Side-chain swaps in a minibinder for a DUF2795 protein

The target is a DUF2795 domain-containing protein from Actinomycetes.

Target sequence: MHSTTTIDRLRTALGDVGYPAAKEQLADHASRNNADEDTVHALRSIPEGVYGSFDEVLRAVPVDEQRDA

Starting binder sequence: SKLSKAEVRRILNEIVIRGFKAARKDTAEGYREAIRLYELALEVHRRNLPEDDPEFAAYRRYFRNQLAQAKKELAAQ

The predicted pose of the binder on its target:
Amino acid sequence: MHSTTTIDRLRTALGDVGYPAAKEQLADHASRNNADEDTVHALRSIPEGVYGSFDEVLRAVPVDEQRDA
Amino acid sequence: SKLSKAEVRRILNEIVIRGFKAARKDTAEGYREAIRLYELALEVHRRNLPEDDPEFAAYRRYFRNQLAQAKKELAAQ
């Protein structure tokens, strides 16, 4: 199984983003921060909604395959 | 008649999404709509929450900043 991005890439791409943020705001911000295509794509693929923190975003982005879930 | 915190959060989240979509059009009409929405959000906040409610401080800051930016952008149109 693959991961399209990593926690470190997400943290870098969103390190200075302000919350609350809609997913489109997160993706636009990551693109302006020169995030790689996999990271921007992952952000565009999360559920529609408003995210209140980096932790909320991390829980929505598939960065690693879950075991024993 | 105060809304619950859950109802307020749902309304404010909808405004975050709709306001961003309106402003990203980068047109006078889009900025006017964003301004109307952000002013509504601040009114909903004022009517239903303490001014300094820590749970919603980030929302109040967000809407104040977005409102100021949208007004600046509208003036530049």

All structures and binding effects described here are predicted by computer, not measured.

1. Q: What happens if we swap the binder's Val16 to Leu, Arg24 to Ser and Ala58 to Lys?
A: The swaps are predicted to destabilize the complex, so we keep the starting design. Leu16 reaches beyond target Val50 to Pro20 and Ala22, while position 58 still only grazes the target. Ser24 loses the salt bridge to target Asp28, which may outweigh the added packing.

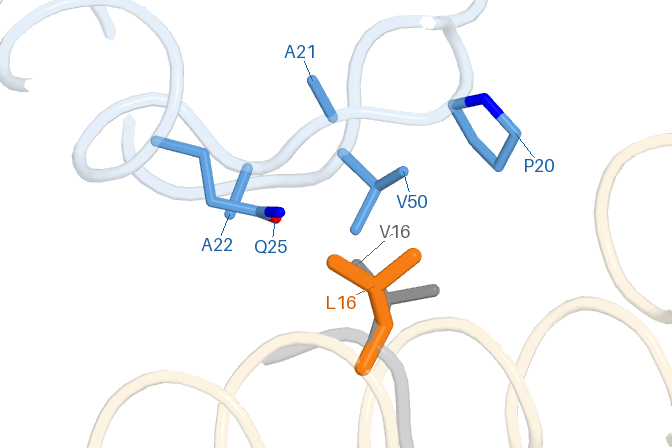
Val16 to Leu near target Pro20, Ala22 and Val50, with the old side chain gray, the new one orange and target residues blue. Here and below, any dashes link polar atoms that lie close in one sampled model; the description keeps to bonds found in a majority of the models.

2. Q: How about Phe20 to Lys, Tyr59 to Val and Tyr62 to Leu?
A: This set is predicted to destabilize the complex greatly, and no reliable binding pose emerges. Phe20 had rested against target Glu24 and Gln25, and both tyrosines against target Pro20. Aromatic rings pack well on proline, and losing three rings probably strips away too much contact surface.

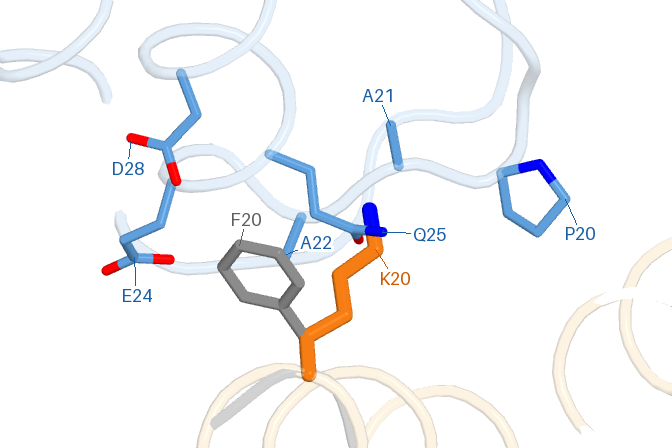
Phe20 to Lys, overlaid on the earlier pose near target Glu24 and Gln25.

3. Q: What do Val16 to Ala, Phe20 to Met and Tyr59 to Ile do?
A: Strong destabilization is predicted, with the binder's placement uncertain. All three replacements are hydrophobic, so the original packing on target Val50, Glu24, Gln25 and Pro20 may depend on size and shape as well.

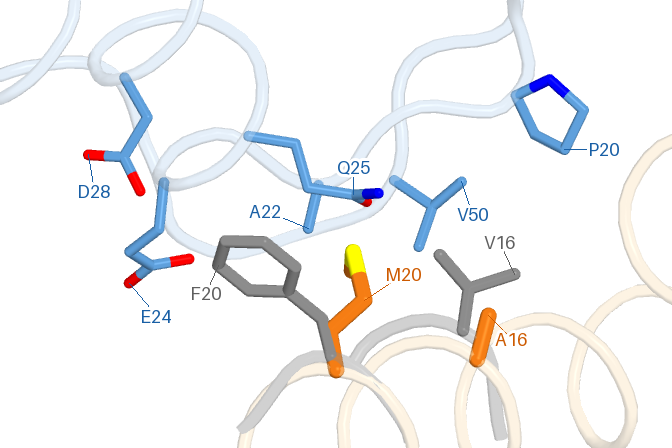
Phe20 to Met and Val16 to Ala, overlaid on the earlier pose near target Gln25 and Val50.

4. Q: Suppose we try Val16 to Met, Arg24 to Asn and Ala58 to Leu?
A: These are predicted to destabilize the complex severely. The new contacts cannot be trusted, but short, neutral asparagine cannot reproduce arginine's salt bridge to target Asp28.

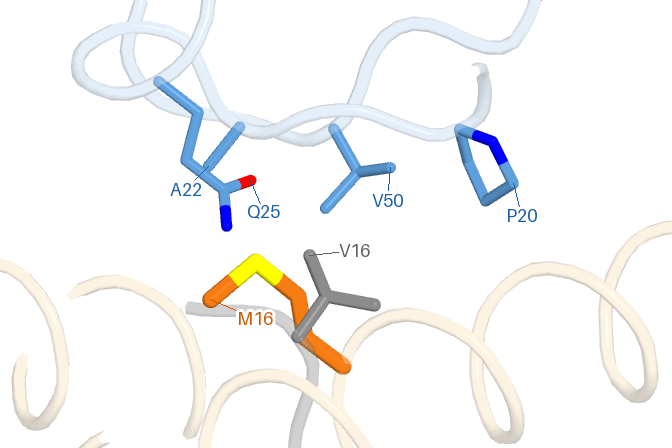
Val16 to Met, with target Pro20, Ala22 and Val50.

5. Q: What follows from Asn13 to His, Ala58 to Phe and Tyr62 to Arg?
A: The prediction is a heavily destabilized complex without a dependable pose. Tyr62 had both packed against target Pro20 and hydrogen-bonded to target Gln25. Losing that double role is one plausible cause, though the other swaps may contribute.

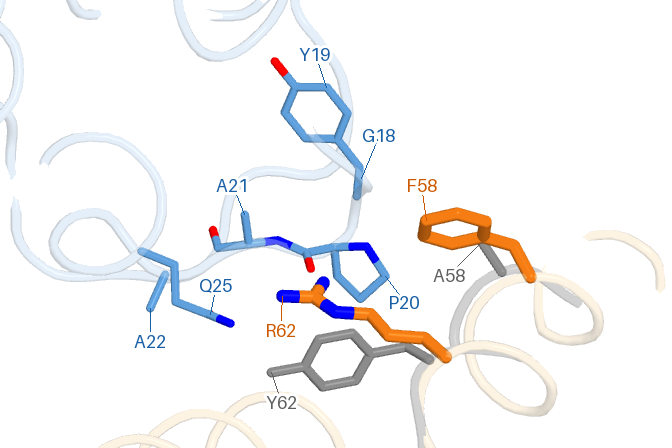
Tyr62 to Arg and Ala58 to Phe, overlaid on the earlier pose near target Tyr19, Pro20 and Gln25.

6. Q: And Asn13 to Leu, Ile17 to Asn and Arg24 to Lys?
A: Together they are predicted to destabilize the complex sharply. Leu13 lies against target Glu48 and Gly49 instead of Val50. Polar Asn17 gives up the packing on target Gly49 and Val50, and Lys24, although still positive, loses the bridge to target Asp28.

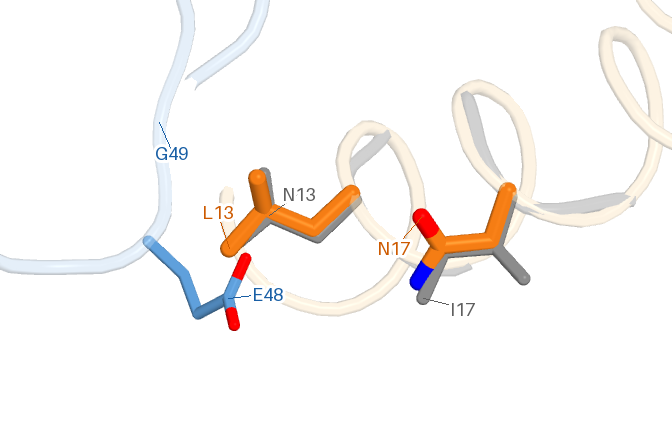
Asn13 to Leu and Ile17 to Asn near target Glu48 and Gly49, with the old binder overlaid on the new pose.

7. Q: What comes of Asn13 to Asp, Phe20 to Tyr and Ala41 to Gly?
A: This round is predicted to stabilize the complex, and it becomes the best design so far. Tyr20 keeps the ring's packing on target Glu24 and Gln25 and adds packing and a hydrogen bond with target Asp28. Asp13 stays on target Val50, and position 41 makes no lasting contact. The new hydroxyl is the likeliest explanation, but it is not tested alone.

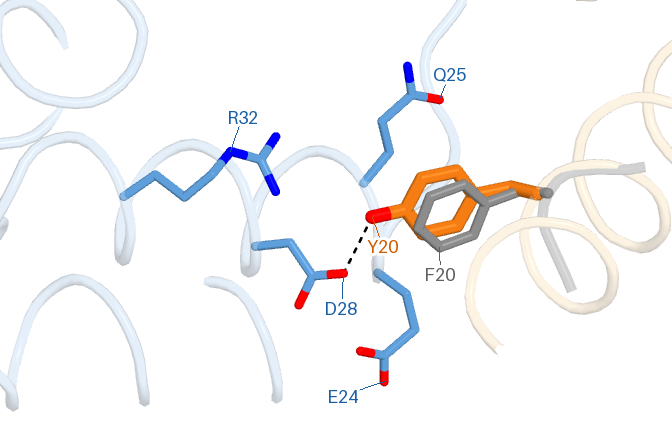
Phe20 to Tyr, with target Glu24, Gln25 and Asp28.

8. Q: From there, what about Arg24 to His, Ala58 to Glu and Tyr59 to Ile?
A: A large destabilization is predicted, and the pose is unresolved. In the best design so far, Arg24 bridges target Glu24 and Asp28, an acidic pair that mostly neutral histidine should suit less well. The binder also loses a ring from target Pro20.

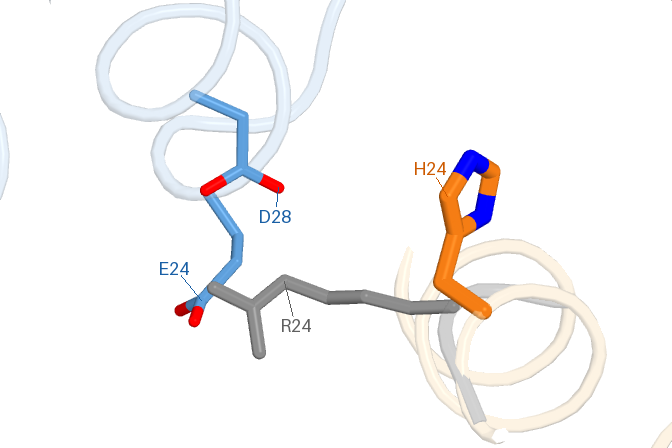
Arg24 to His, with target Glu24 and Asp28.

9. Q: How does the binder fare with Ile17 to Phe, Lys21 to Leu, Ala58 to Phe and Tyr62 to Leu?
A: The combination is predicted to destabilize the complex greatly, leaving no convincing pose. Phenylalanine may be too bulky where Ile17 met target Gly49 and Val50, and leucine cannot supply Tyr62's hydrogen bond to target Gln25.

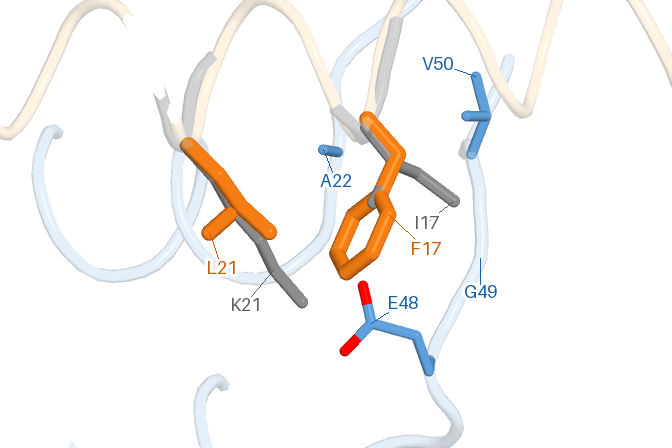
Ile17 to Phe and Lys21 to Leu, overlaid on the earlier pose near target Glu48, Gly49 and Val50.

10. Q: What if the third helix takes Tyr59 to His, Tyr62 to Arg and Gln66 to Lys?
A: The complex is predicted to be strongly destabilized, its geometry unclear. Gln66 only brushed target Gln25, so suspicion falls on placing more polar side chains against the nonpolar ring of target Pro20.

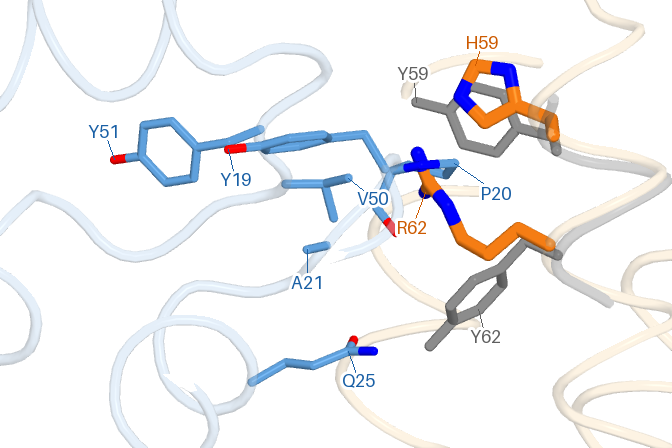
Tyr62 to Arg and Tyr59 to His, overlaid on the earlier pose near target Pro20 and Gln25.

11. Q: What if the first helix takes Asp13 to Val, Lys21 to Leu and Arg24 to Met?
A: These swaps are predicted to destabilize the complex severely, with no trustworthy pose. Removing two positive charges near target Glu24, Asp28 and Glu48 probably costs an attraction that hydrophobic side chains cannot replace.

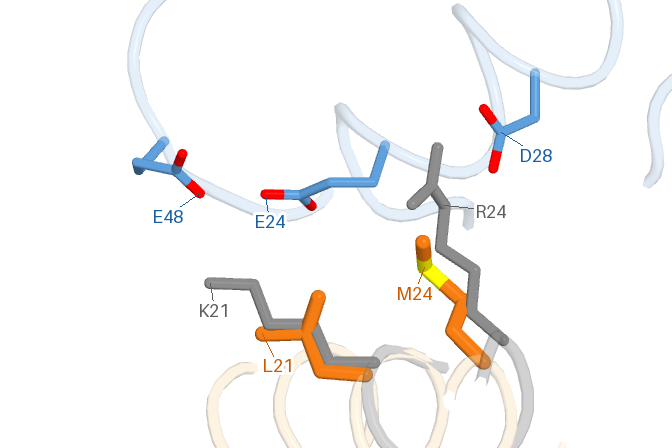
Arg24 to Met and Lys21 to Leu, with target Glu24, Asp28 and Glu48.

12. Q: Where do Lys21 to Tyr, Tyr59 to Val and Gln66 to Leu lead?
A: They are predicted to destabilize the complex heavily, and the binder cannot be placed reliably. Lys21 and Gln66 had made only glancing contact, whereas Tyr59 sat against target Pro20, which valine may be too short to reach.

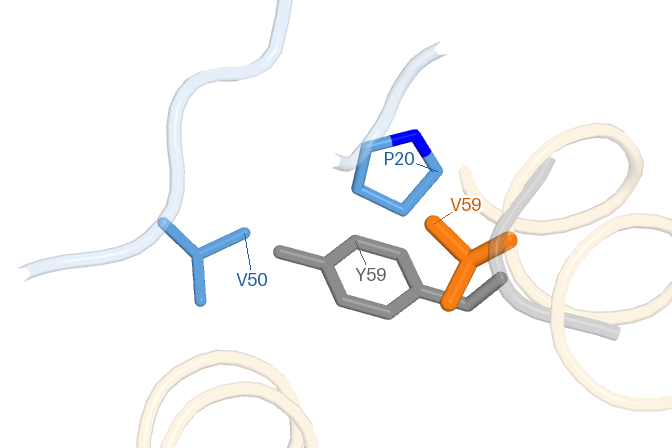
Tyr59 to Val, overlaid on the earlier pose near target Pro20 and Val50.

13. Q: What would you expect from Lys5 to Arg, Ala58 to Gly and Gln66 to Glu?
A: The trio is predicted to stabilize the complex and is carried forward. Its own contacts do not explain why: Arg5 and Glu66 make no lasting ones, and Gly58 just grazes target Pro20. The unchanged Tyr59 gains packing on target Val50, so the benefit may be indirect.

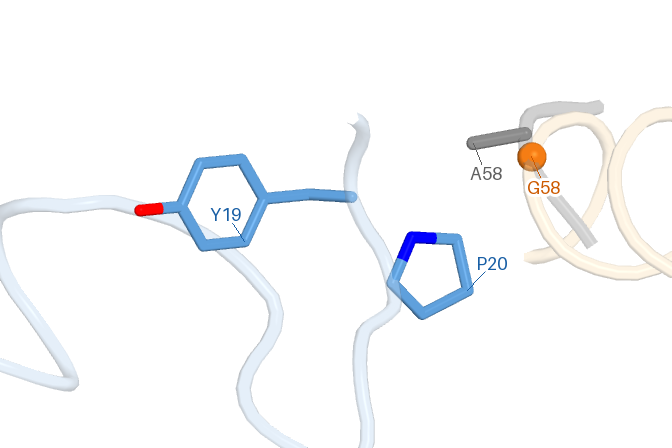
Ala58 to Gly, with target Tyr19 and Pro20.

14. Q: And from Arg9 to Lys, Leu12 to Phe, Lys21 to Arg and Pro50 to Ala in the binder?
A: Stabilization is predicted, and all four join the best design so far. Lys21 had hardly reached target Glu48, but Arg21 packs against target Glu24 and forms salt bridges with both glutamates. Its broad, positive guanidinium group suits such a pair and probably explains the gain, since the other new residues make no persistent contact. Meanwhile, binder Ile17 loses its packing on target Glu48.

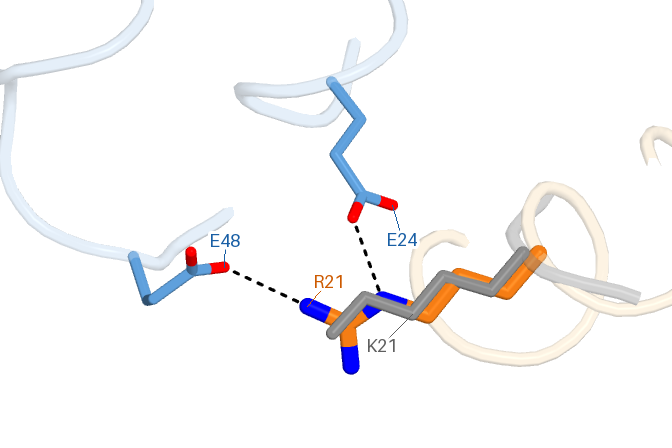
Lys21 to Arg, with target Glu24 and Glu48.

15. Q: What is the effect of Asp13 to Glu, Ile17 to Lys and Tyr20 to Arg?
A: This set is predicted to destabilize the complex greatly, and no clear pose remains. Despite the acidic residues nearby, extra positive charge seems a poor trade for Ile17's packing on target Val50 and Tyr20's fit against target Glu24, Gln25 and Asp28.

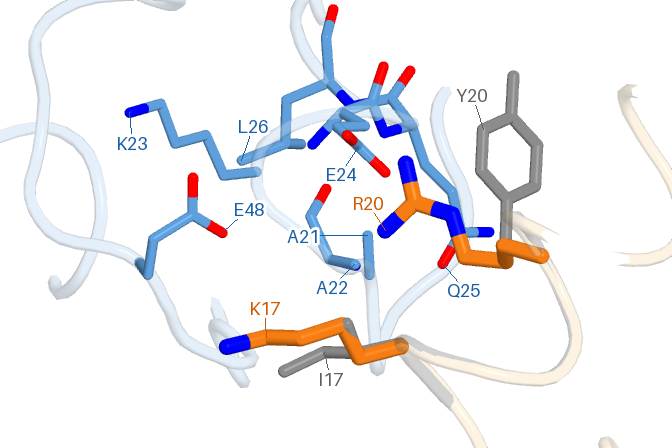
Tyr20 to Arg and Ile17 to Lys, overlaid on the earlier pose near target Glu24, Gln25 and Glu48.

16. Q: Suppose we make Arg21 to Lys, Arg24 to Tyr and Gly58 to Phe?
A: Marked destabilization is predicted, with the pose in doubt. Tyrosine cannot keep the salt bridge to target Asp28, lysine may not span target Glu24 and Glu48, and phenylalanine could crowd target Pro20.

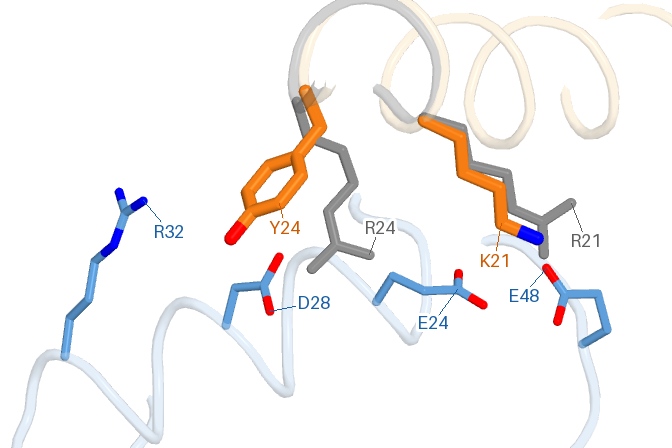
Arg21 to Lys and Arg24 to Tyr, with target Glu24, Asp28 and Glu48.

17. Q: What if Arg21 to Lys comes instead with Val16 to Ile and Glu66 to Asn?
A: Predicted stability is essentially unchanged, and the swaps are not kept. Ile16 adds target Pro20 to its packing on target Val50, while Lys21 bridges only target Glu48 and Asn66 makes no lasting contact. Elsewhere, binder Ile17 regains target Glu48, binder Tyr59 leaves target Val50, and binder Arg24 nears the like-charged target Arg44. Gains and losses may cancel.

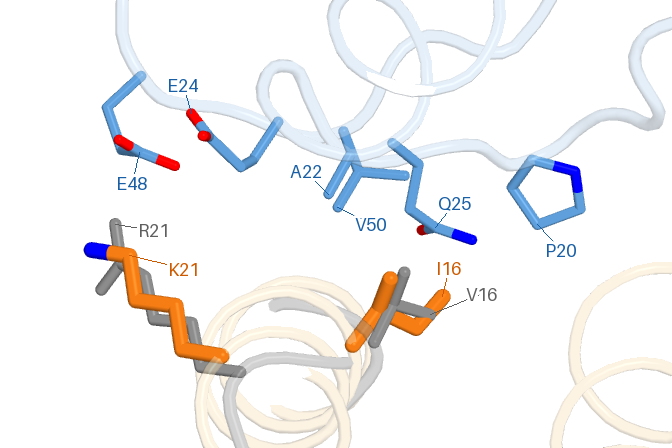
Val16 to Ile and Arg21 to Lys, with target Pro20, Glu24, Glu48 and Val50.

18. Q: How about Asp13 to Tyr, Arg21 to Phe, Arg24 to Lys and Tyr62 to Met?
A: They are predicted to destabilize the complex strongly and are set aside. The binder shifts, bringing its Val16 against target Ala21. Tyr13 still meets target Val50, and Lys24 still bridges target Asp28. Phe21 retains packing but loses its salt bridges, and Met62 holds target Pro20 but loses both packing and hydrogen bond to target Gln25. The remaining contacts apparently cannot compensate.

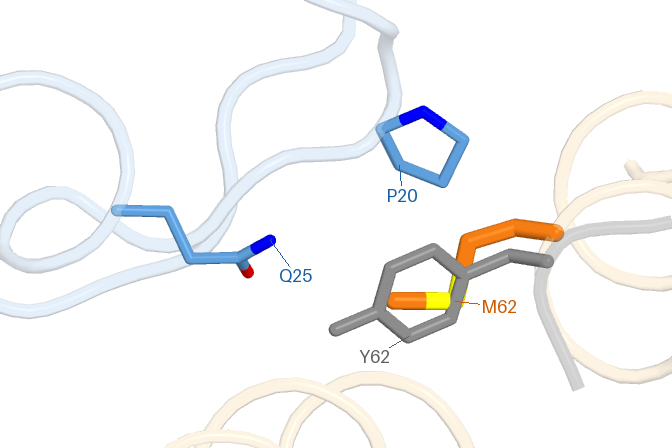
Tyr62 to Met, with target Pro20 and Gln25.

The best design overall comes from round 14 and also carries the swaps of rounds 7 and 13. Its interface is modelled with confidence, and its complex is predicted to be far more stable than the starting one.

Final binder sequence: SKLSRAEVKRIFDEIVIRGYRAARKDTAEGYREAIRLYELGLEVHRRNLAEDDPEFAGYRRYFRNELAQAKKELAAQ

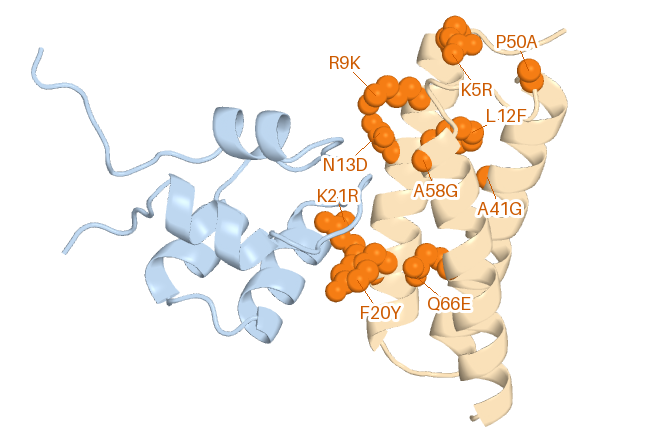
The whole final complex, with the target pale blue, the binder pale orange and side chains that differ from the start as orange spheres.

What does this target want from a binder? The predictions favor arginines at binder positions 21 and 24, facing target Glu24, Glu48 and Asp28, and a tyrosine at 20 that both packs and hydrogen-bonds. Around target Val50, they favor the binder's Asp13 and its branched, hydrophobic Val16 and Ile17, with isoleucine apparently tolerated at 16. Against target Pro20, they favor binder Tyr59 and Tyr62, the latter also bonding to target Gln25, with a small residue nearby at 58.

They disfavor removing those rings, neutralizing the arginines, or putting a polar or bulkier side chain at binder position 17. Because every round combines several swaps, each single-position preference remains an inference.